# Side-chain swaps in a minibinder against a RelE/ParE family toxin

The site posed a problem of mixed chemistry: aromatic and aliphatic side chains lay among glutamates, so a binder had to cover nonpolar surface without stranding charges away from water. The target was a type II toxin-antitoxin system RelE/ParE family toxin from Bacteroidaceae, and the design was a 64-residue minibinder. All structures and outcomes here were computed, and none was tested by experiment.

Target sequence: MRVVFAPEVEEDLYGLIKILVEKEYLGTYPFAISYVEELIADIQQNIHSKLKKKAPAFFERYGKDMYYITYQRNSNTTWYIFFSVIGDTYFIKYITNNHVSGQYIF

Starting binder: SKFEREVGLNIIRIIAALSFEELDAIDKEAQKVVNENKKKQPGVAKYIRGLVNKKAEVIRKKLQ

A model of the two together, with the target as the first chain:
Amino acid sequence: MRVVFAPEVEEDLYGLIKILVEKEYLGTYPFAISYVEELIADIQQNIHSKLKKKAPAFFERYGKDMYYITYQRNSNTTWYIFFSVIGDTYFIKYITNNHVSGQYIF
Amino acid sequence: SKFEREVGLNIIRIIAALSFEELDAIDKEAQKVVNENKKKQPGVAKYIRGLVNKKAEVIRKKLQ
């Protein structure tokens, strides 16, 4: 099994580290990096076994046969992971969470 | 800055690596970026080396 993050998703994950530090949500770069490390690990370890749902038609702009899964990070934060699957390879095309973009990340 | 962004993206790619082949390619690129700024940011070089070594151990354990 392979998990491939689109370049835009890599940029977003880097941006998440910066927001977590700049907004002092986690205080320091090591803690912010640990947050992102755990999120990436959760995706990679569990995406093949979670019950995936069809993505809304809007997400067809990212590719054919789009699906999503959710991860409850804590009582207030749910991450949504949008992907396509070809063979045993998961292509992560978009990620977001239940907070408004850029205002709350965790 | 350009340096901070390149380091940050390399950190993401190291974290996401699932094979030694992937990690080796990323490590080579990260070393170039870090070496170009070694005098200015010596702590970054040490951090990246530690991160790569940690990830290599995780990958090694998965192969056992």

In the starting model, the binder's first helix made most of the contacts. Its Arg5 and Arg13 formed salt bridges with target Glu11 and Glu10, while Leu9, Ile12, Ile15 and Ala16 supplied nonpolar contact. From the third helix, binder Lys54 paired with target Glu37. Every swap was made in the binder, and each step was compared with the running best.

## Step 1: Ile12→Lys + Ala16→His + Tyr47→Ile

Ile12→Lys + Ala16→His + Tyr47→Ile was worth a look, because it severely impaired predicted binding. Binder Ile12 had rested against target Glu10, Leu13 and Tyr14, and Ala16 against target Phe5, while Tyr47 only grazed target Ile33. The variant could not be placed reliably. Burying a lysine may have been costly, but that swap was not isolated.

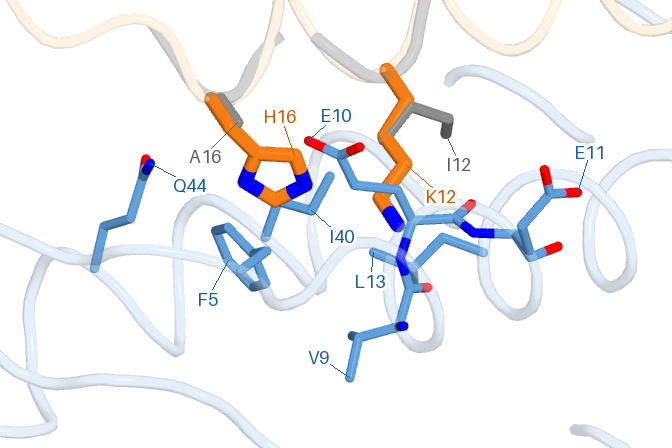
Ile12→Lys and Ala16→His laid onto the earlier pose near target Phe5, Glu10 and Leu13, with old side chains gray, new ones orange and target residues blue. The close-ups each come from a single predicted structure, whose polar contacts are dashed; only those that persist from model to model count as bonds in the text.

## Step 2: Glu4→Leu + Gly8→Met + Ala16→Leu

Next came Glu4→Leu + Gly8→Met + Ala16→Leu. Relative to the running best, predicted affinity was greatly lowered. Binder Glu4 and Gly8 had only brushed target Tyr14, whereas Ala16 touched target Phe5 and made a backbone hydrogen bond to Gln44. With a greasier first helix, no dependable binding mode emerged, leaving the cause unresolved.

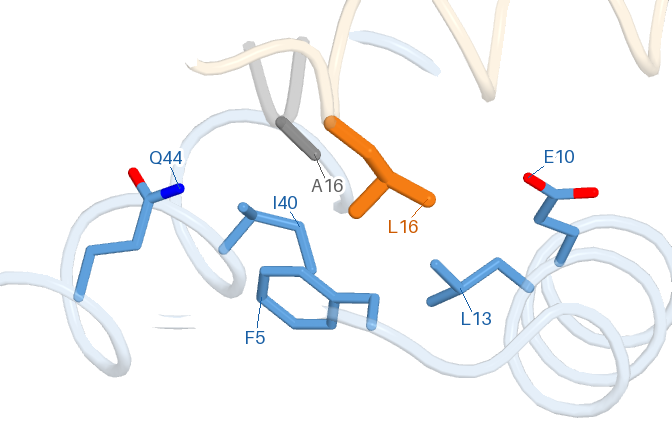
Ala16→Leu with target Phe5, Leu13, Ile40 and Gln44.

## Step 3: Phe3→Leu + Leu9→Phe + Leu18→Asn

The Phe3→Leu + Leu9→Phe + Leu18→Asn swaps badly compromised modelled affinity. Binder Phe3 had no lasting contact, Leu9 had lain along target Glu10 and Glu11, and the loop residue Leu18 had met target Gln44. The variant's position was too uncertain to show which change mattered.

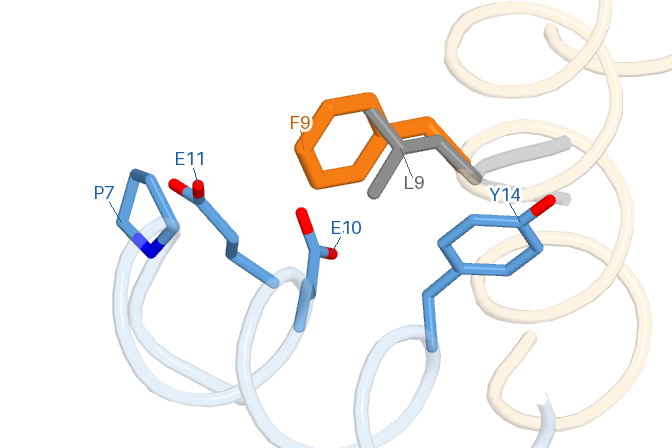
Leu9→Phe with target Pro7, Glu10, Glu11 and Tyr14.

## Step 4: Arg5→Asn + Leu9→Met + Arg13→Gln

With Arg5→Asn + Leu9→Met + Arg13→Gln, the binder was predicted to grip the target far worse. Neutral amides replaced both arginines that had paired with target Glu10 and Glu11. Losing those salt bridges was a plausible cause, though no trustworthy pose confirmed it. The starting design remained the running best.

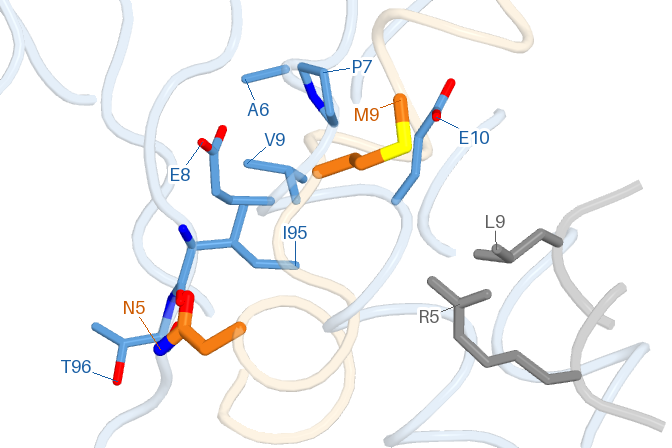
Arg5→Asn and Leu9→Met laid onto the earlier pose, with target Pro7, Glu8, Val9 and Glu10.

## Step 5: Gly8→Ile

On this prediction, Gly8→Ile made binding stronger. Glycine had scarcely reached target Tyr14, but isoleucine nestled against Tyr14, Ile17 and Tyr29. Binder Glu4 gained a salt bridge to target Lys18 and a hydrogen bond to Tyr29, and binder Ile12 traded target Glu10 for Ile17. The new side chain probably filled a vacant nonpolar patch, and replacing glycine may also have steadied the helix. This variant became the running best.

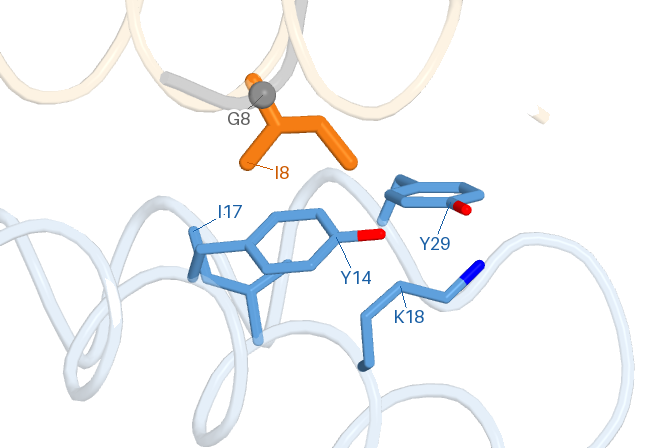
Gly8→Ile with target Tyr14, Ile17, Lys18 and Tyr29.

## Step 6: Ala16→Phe

Ala16→Phe, when placed in the running best, seemed highly unfavorable to computed binding. The binder shifted, and phenylalanine kept neither alanine's contact with target Phe5 nor its backbone hydrogen bond to Gln44. Binder Leu18 left target Val3 and Gln44, and binder Leu9 left target Glu11. The ring may have been too bulky for the original fit.

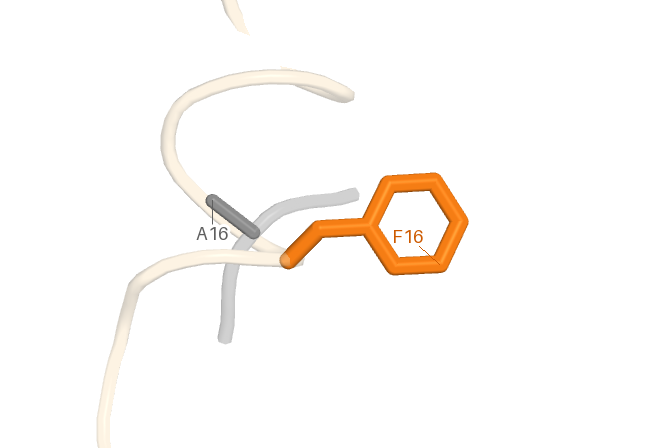
Ala16→Phe, with the old binder laid onto the new pose and no target residue near enough to draw.

## Step 7: Leu9→Arg

Leu9→Arg deserved a note, because it sharply impaired predicted binding. Leucine had leaned on target Glu10 and Glu11, whereas arginine formed a salt bridge with Glu10, and binder Ile8 lost touch with target Ile17. An extra charge pair apparently did not repay the lost packing, even beside acidic residues.

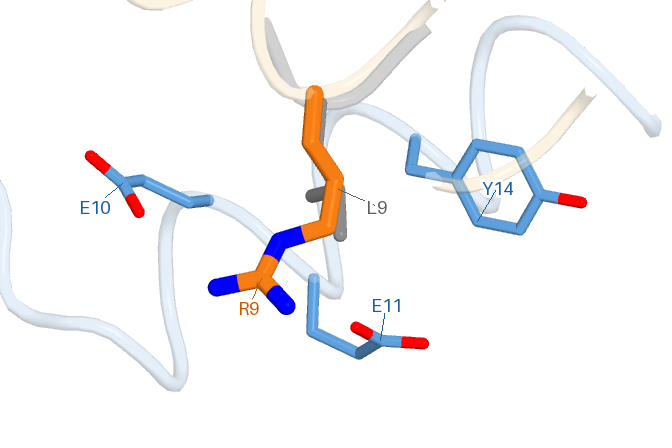
Leu9→Arg with target Glu10, Glu11 and Tyr14.

## Step 8: Leu9→Met

The next swap was Leu9→Met. Against the running best, expected affinity was much lowered. Leucine's contacts with target Glu10 and Glu11 gave way to a complex with no well-defined arrangement. Methionine is similarly nonpolar, though more flexible, and the contacts did not explain so large a drop.

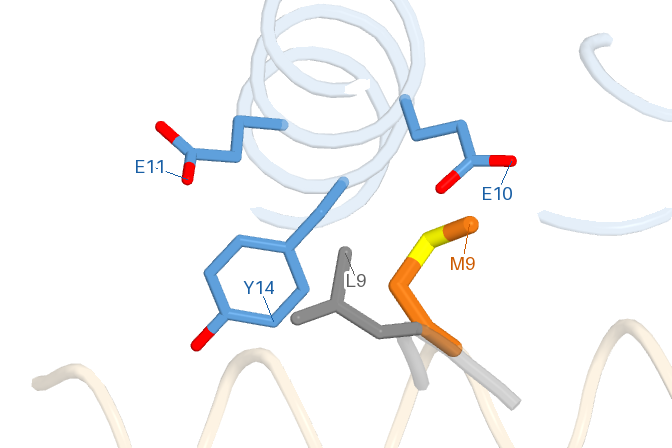
Leu9→Met with target Glu10, Glu11 and Tyr14.

## Step 9: Ile8→Met + Leu9→Met + Ala16→Phe

The Ile8→Met + Leu9→Met + Ala16→Phe combination heavily compromised predicted affinity. It altered the helix face that had run from target Tyr29 to Phe5, and the binder found no reliable placement. Two of these swaps had already fared poorly alone, so little could be learned about position 8.

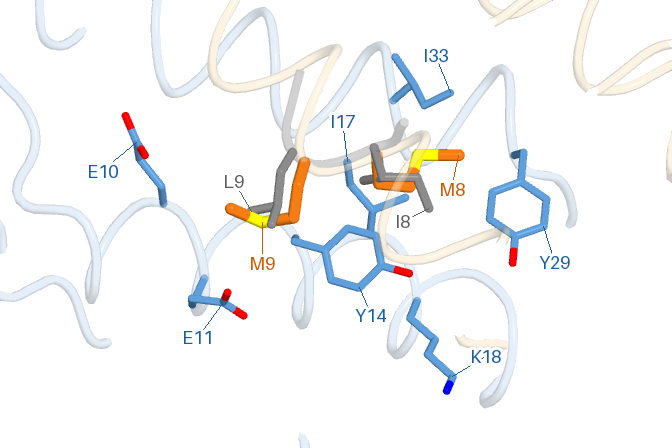
Ile8→Met and Leu9→Met with target Glu10, Glu11, Tyr14, Ile17 and Tyr29.

## Step 10: Ile8→Met + Ala16→Phe + Lys55→Arg

With Ile8→Met + Ala16→Phe + Lys55→Arg, the modelled grip was far worse. Binder Met8 kept isoleucine's partners and added target Ile33, while Phe16 reached beyond target Phe5 to Glu10, Leu13 and Ile40. Neither side chain at binder position 55 held a contact. However, binder Glu4 lost its links to target Lys18 and Tyr29, suggesting that the added bulk disturbed the fit elsewhere.

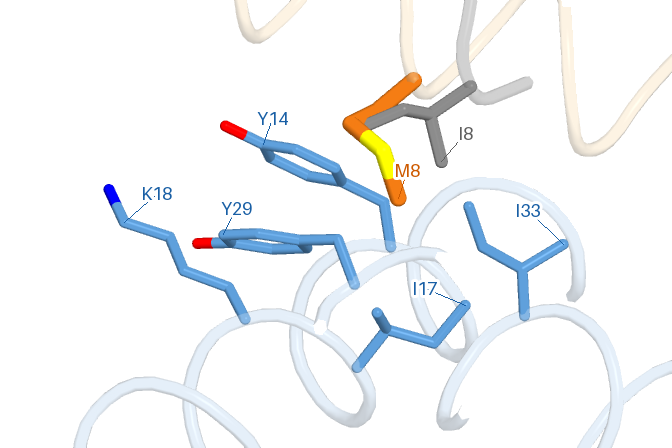
Ile8→Met with target Tyr14, Ile17, Tyr29 and Ile33.

## Step 11: Leu9→Met + Ala16→Phe + Val44→Tyr

By this prediction, Leu9→Met + Ala16→Phe + Val44→Tyr made binding much weaker. Binder Val44, in the third helix, had no persistent target contact, and the variant's pose was uncertain. The changes facing target Glu10, Glu11 and Phe5 could have accounted for the loss without any effect from the tyrosine.

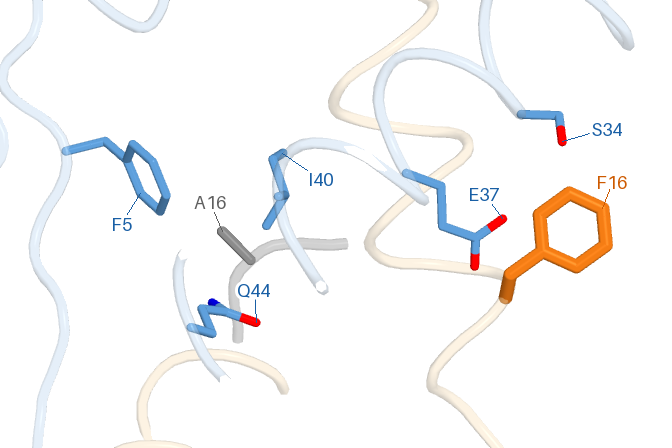
Ala16→Phe laid onto the earlier pose, with target Phe5, Glu37, Ile40 and Gln44.

## Step 12: Ala16→Leu + Leu18→Phe + Tyr47→Phe

In the running best, Ala16→Leu + Leu18→Phe + Tyr47→Phe appeared very unfavorable to predicted binding. Binder Ala16 and Leu18 had together covered target Val3, Phe5 and Gln44, while binder Tyr47 skimmed target Ile33. Crowding at the end of the first helix was possible, but no dependable structure showed it.

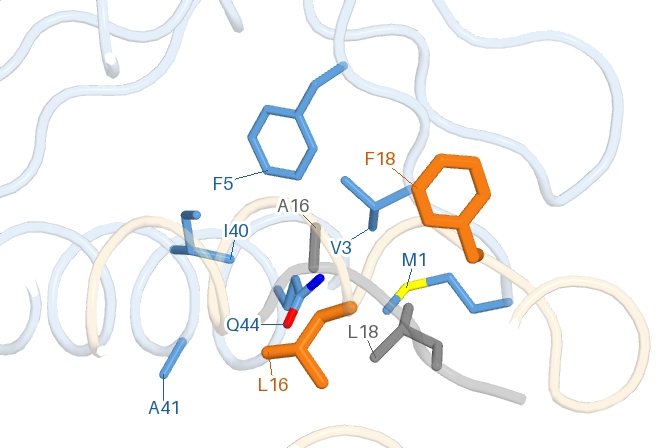
Leu18→Phe and Ala16→Leu laid onto the earlier pose, with target Val3, Phe5, Ile40 and Gln44.

## Step 13: Ile8→Val + Leu9→Thr + Ala16→Asn

Ile8→Val + Leu9→Thr + Ala16→Asn merited a look, because it greatly impaired computed binding. In a shifted pose, binder Val8 met target Leu13 and Tyr14 but not Ile17 or Tyr29, and binder Thr9 hardly reached target Glu10. Binder Asn16 left target Phe5 for Arg2 and the Val3 backbone. The salt bridges from binder Glu4 and Arg5 disappeared, and the new contacts evidently did not compensate.

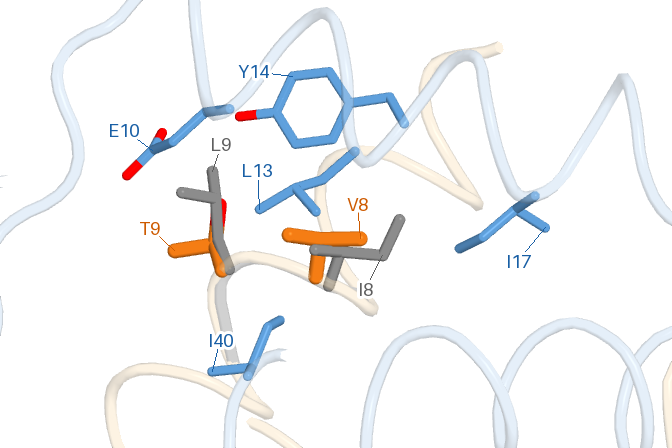
Ile8→Val and Leu9→Thr, with the old binder laid onto the new pose, beside target Glu10, Leu13, Tyr14 and Ile17.

## Step 14: Lys38→Glu

Then came Lys38→Glu. Predicted affinity was neither appreciably raised nor lowered. This second-helix position made no sustained target contact with either charge, which probably explained the tolerance, although binder Leu9 slipped off target Glu11. The swap was not kept.

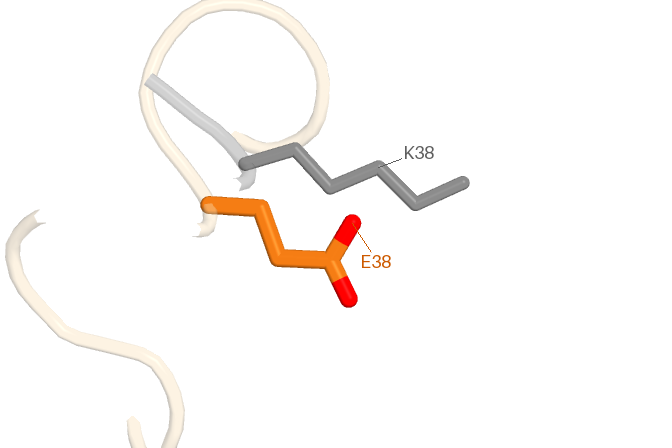
Lys38→Glu, with no target residue near enough to draw.

## Step 15: Leu9→Met + Leu18→Asp + Val44→Tyr

The Leu9→Met + Leu18→Asp + Val44→Tyr swaps boosted predicted affinity. Binder Met9 retained target Glu10 and Glu11 and also reached Tyr14. Where binder Leu18 had touched target Val3 and Gln44, Asp18 lay against target Arg2 and hydrogen-bonded to the Val3 backbone. Binder Ile15 gained a backbone hydrogen bond to target Gln44, while binder Tyr44, like valine, had no stable target partner.

Aspartate plausibly suited a strand offering a backbone partner beside a positive charge. No single swap could be credited, however, and Leu9→Met alone had been strongly unfavorable. All three entered the running best.

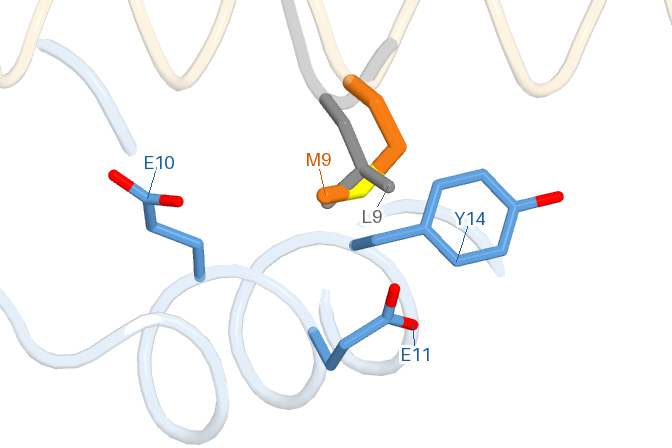
Leu9→Met beside target Glu10, Glu11 and Tyr14.

## Step 16: Ile8→Met + Ala16→Phe + Lys55→Arg

With Ile8→Met + Ala16→Phe + Lys55→Arg, the new running best was predicted to hold the target far less well. Binder Met8 exchanged target Ile17 for Ile33, and binder Phe16 spread over target Phe5, Glu10, Leu13 and Ile40. Binder Lys55 had by now formed a hydrogen bond to target Gln44, which arginine lost. Binder Glu4 again let go of target Lys18 and Tyr29, so wider nonpolar contact seemed to cost polar links.

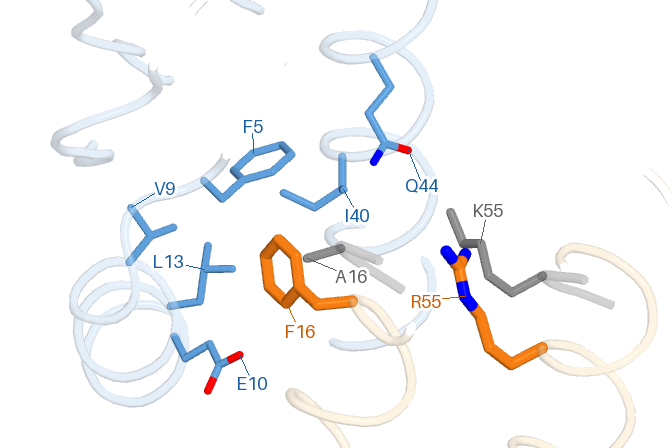
Ala16→Phe and Lys55→Arg with target Phe5, Leu13, Ile40 and Gln44.

## Step 17: Ala16→Phe + Glu22→Val + Lys55→Arg

As modelled, Ala16→Phe + Glu22→Val + Lys55→Arg made binding far weaker. Binder Phe16 again lay around target Phe5 and Leu13. In the second helix, valine removed the salt bridge between binder Glu22 and target Arg2, while binder Arg55 only grazed target Gln44. Either polar loss may have added to the ring's effect.

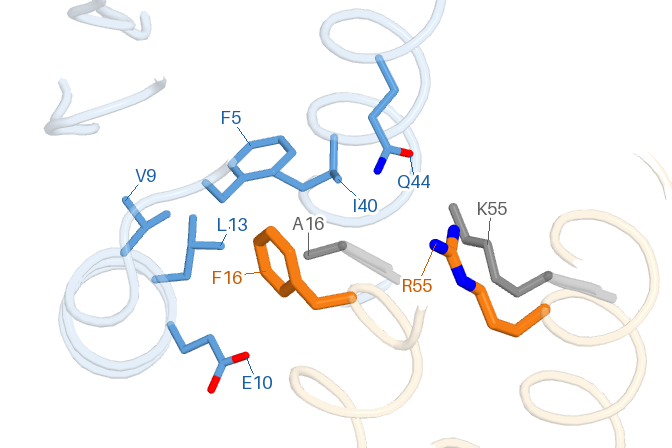
Ala16→Phe and Lys55→Arg beside target Phe5, Glu10, Ile40 and Gln44.

## Step 18: Ala16→Phe

Ala16→Phe alone, placed in the running best, seemed strongly unfavorable to predicted binding. The ring contacted target Phe5, Glu10, Leu13 and Ile40, but the backbone hydrogen bonds from binder positions 15 and 16 to target Gln44 were lost. Binder Ile8 also left target Ile17, and binder Met9 left target Glu11. The larger side chain probably kept the helix from seating closely.

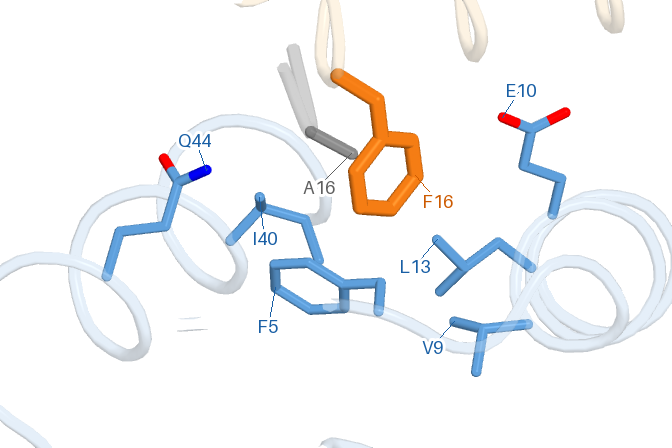
Ala16→Phe with target Phe5, Glu10, Leu13, Ile40 and Gln44.

## The final design

The best design overall came from step 15 and carried Gly8→Ile + Leu9→Met + Leu18→Asp + Val44→Tyr. It was predicted to bind far better than the start, with a confidently modelled interface.

Final binder: SKFEREVIMNIIRIIAADSFEELDAIDKEAQKVVNENKKKQPGYAKYIRGLVNKKAEVIRKKLQ

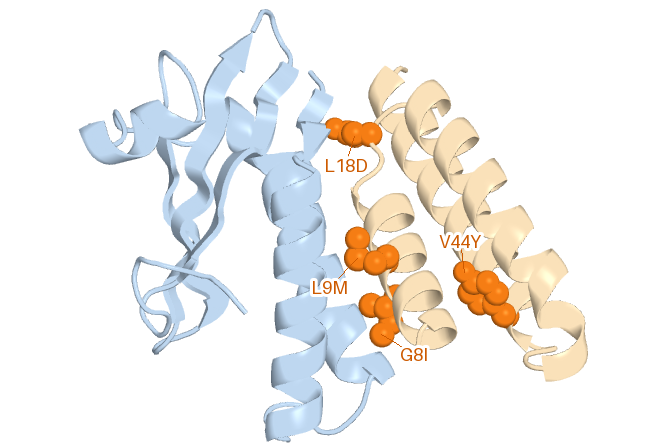
The whole final complex, with the target pale blue, the binder pale orange and side chains that differ from the start as orange spheres.

## What this target wants from a binder

The predictions favored a closely seated helix with an aliphatic face. Binder Ile8 covered target Tyr14, Ile17 and Tyr29 and gave the only gain traced to a single swap. Binder Ile11, Ile12 and Ile15 extended that face across target Ile33, Leu13 and Ile40. Position 16 did best as a small alanine against target Phe5: every variant with something larger fared far worse, although only phenylalanine was tested alone. Position 9 favored leucine or, depending on the accompanying swaps, methionine.

Around this core, the favored design matched the target's charges, pairing binder Glu4, Arg5, Glu22 and Lys54 with target Lys18, Glu11, Arg2 and Glu37, respectively. Binder Asp18 hydrogen-bonded to the target Val3 backbone, while binder Lys55 and the backbone at positions 15 and 16 held target Gln44.

The predictions argued against bulk at binder position 16, arginine at position 9, and combinations that gave up the surrounding salt bridges and hydrogen bonds, even when they touched more nonpolar surface.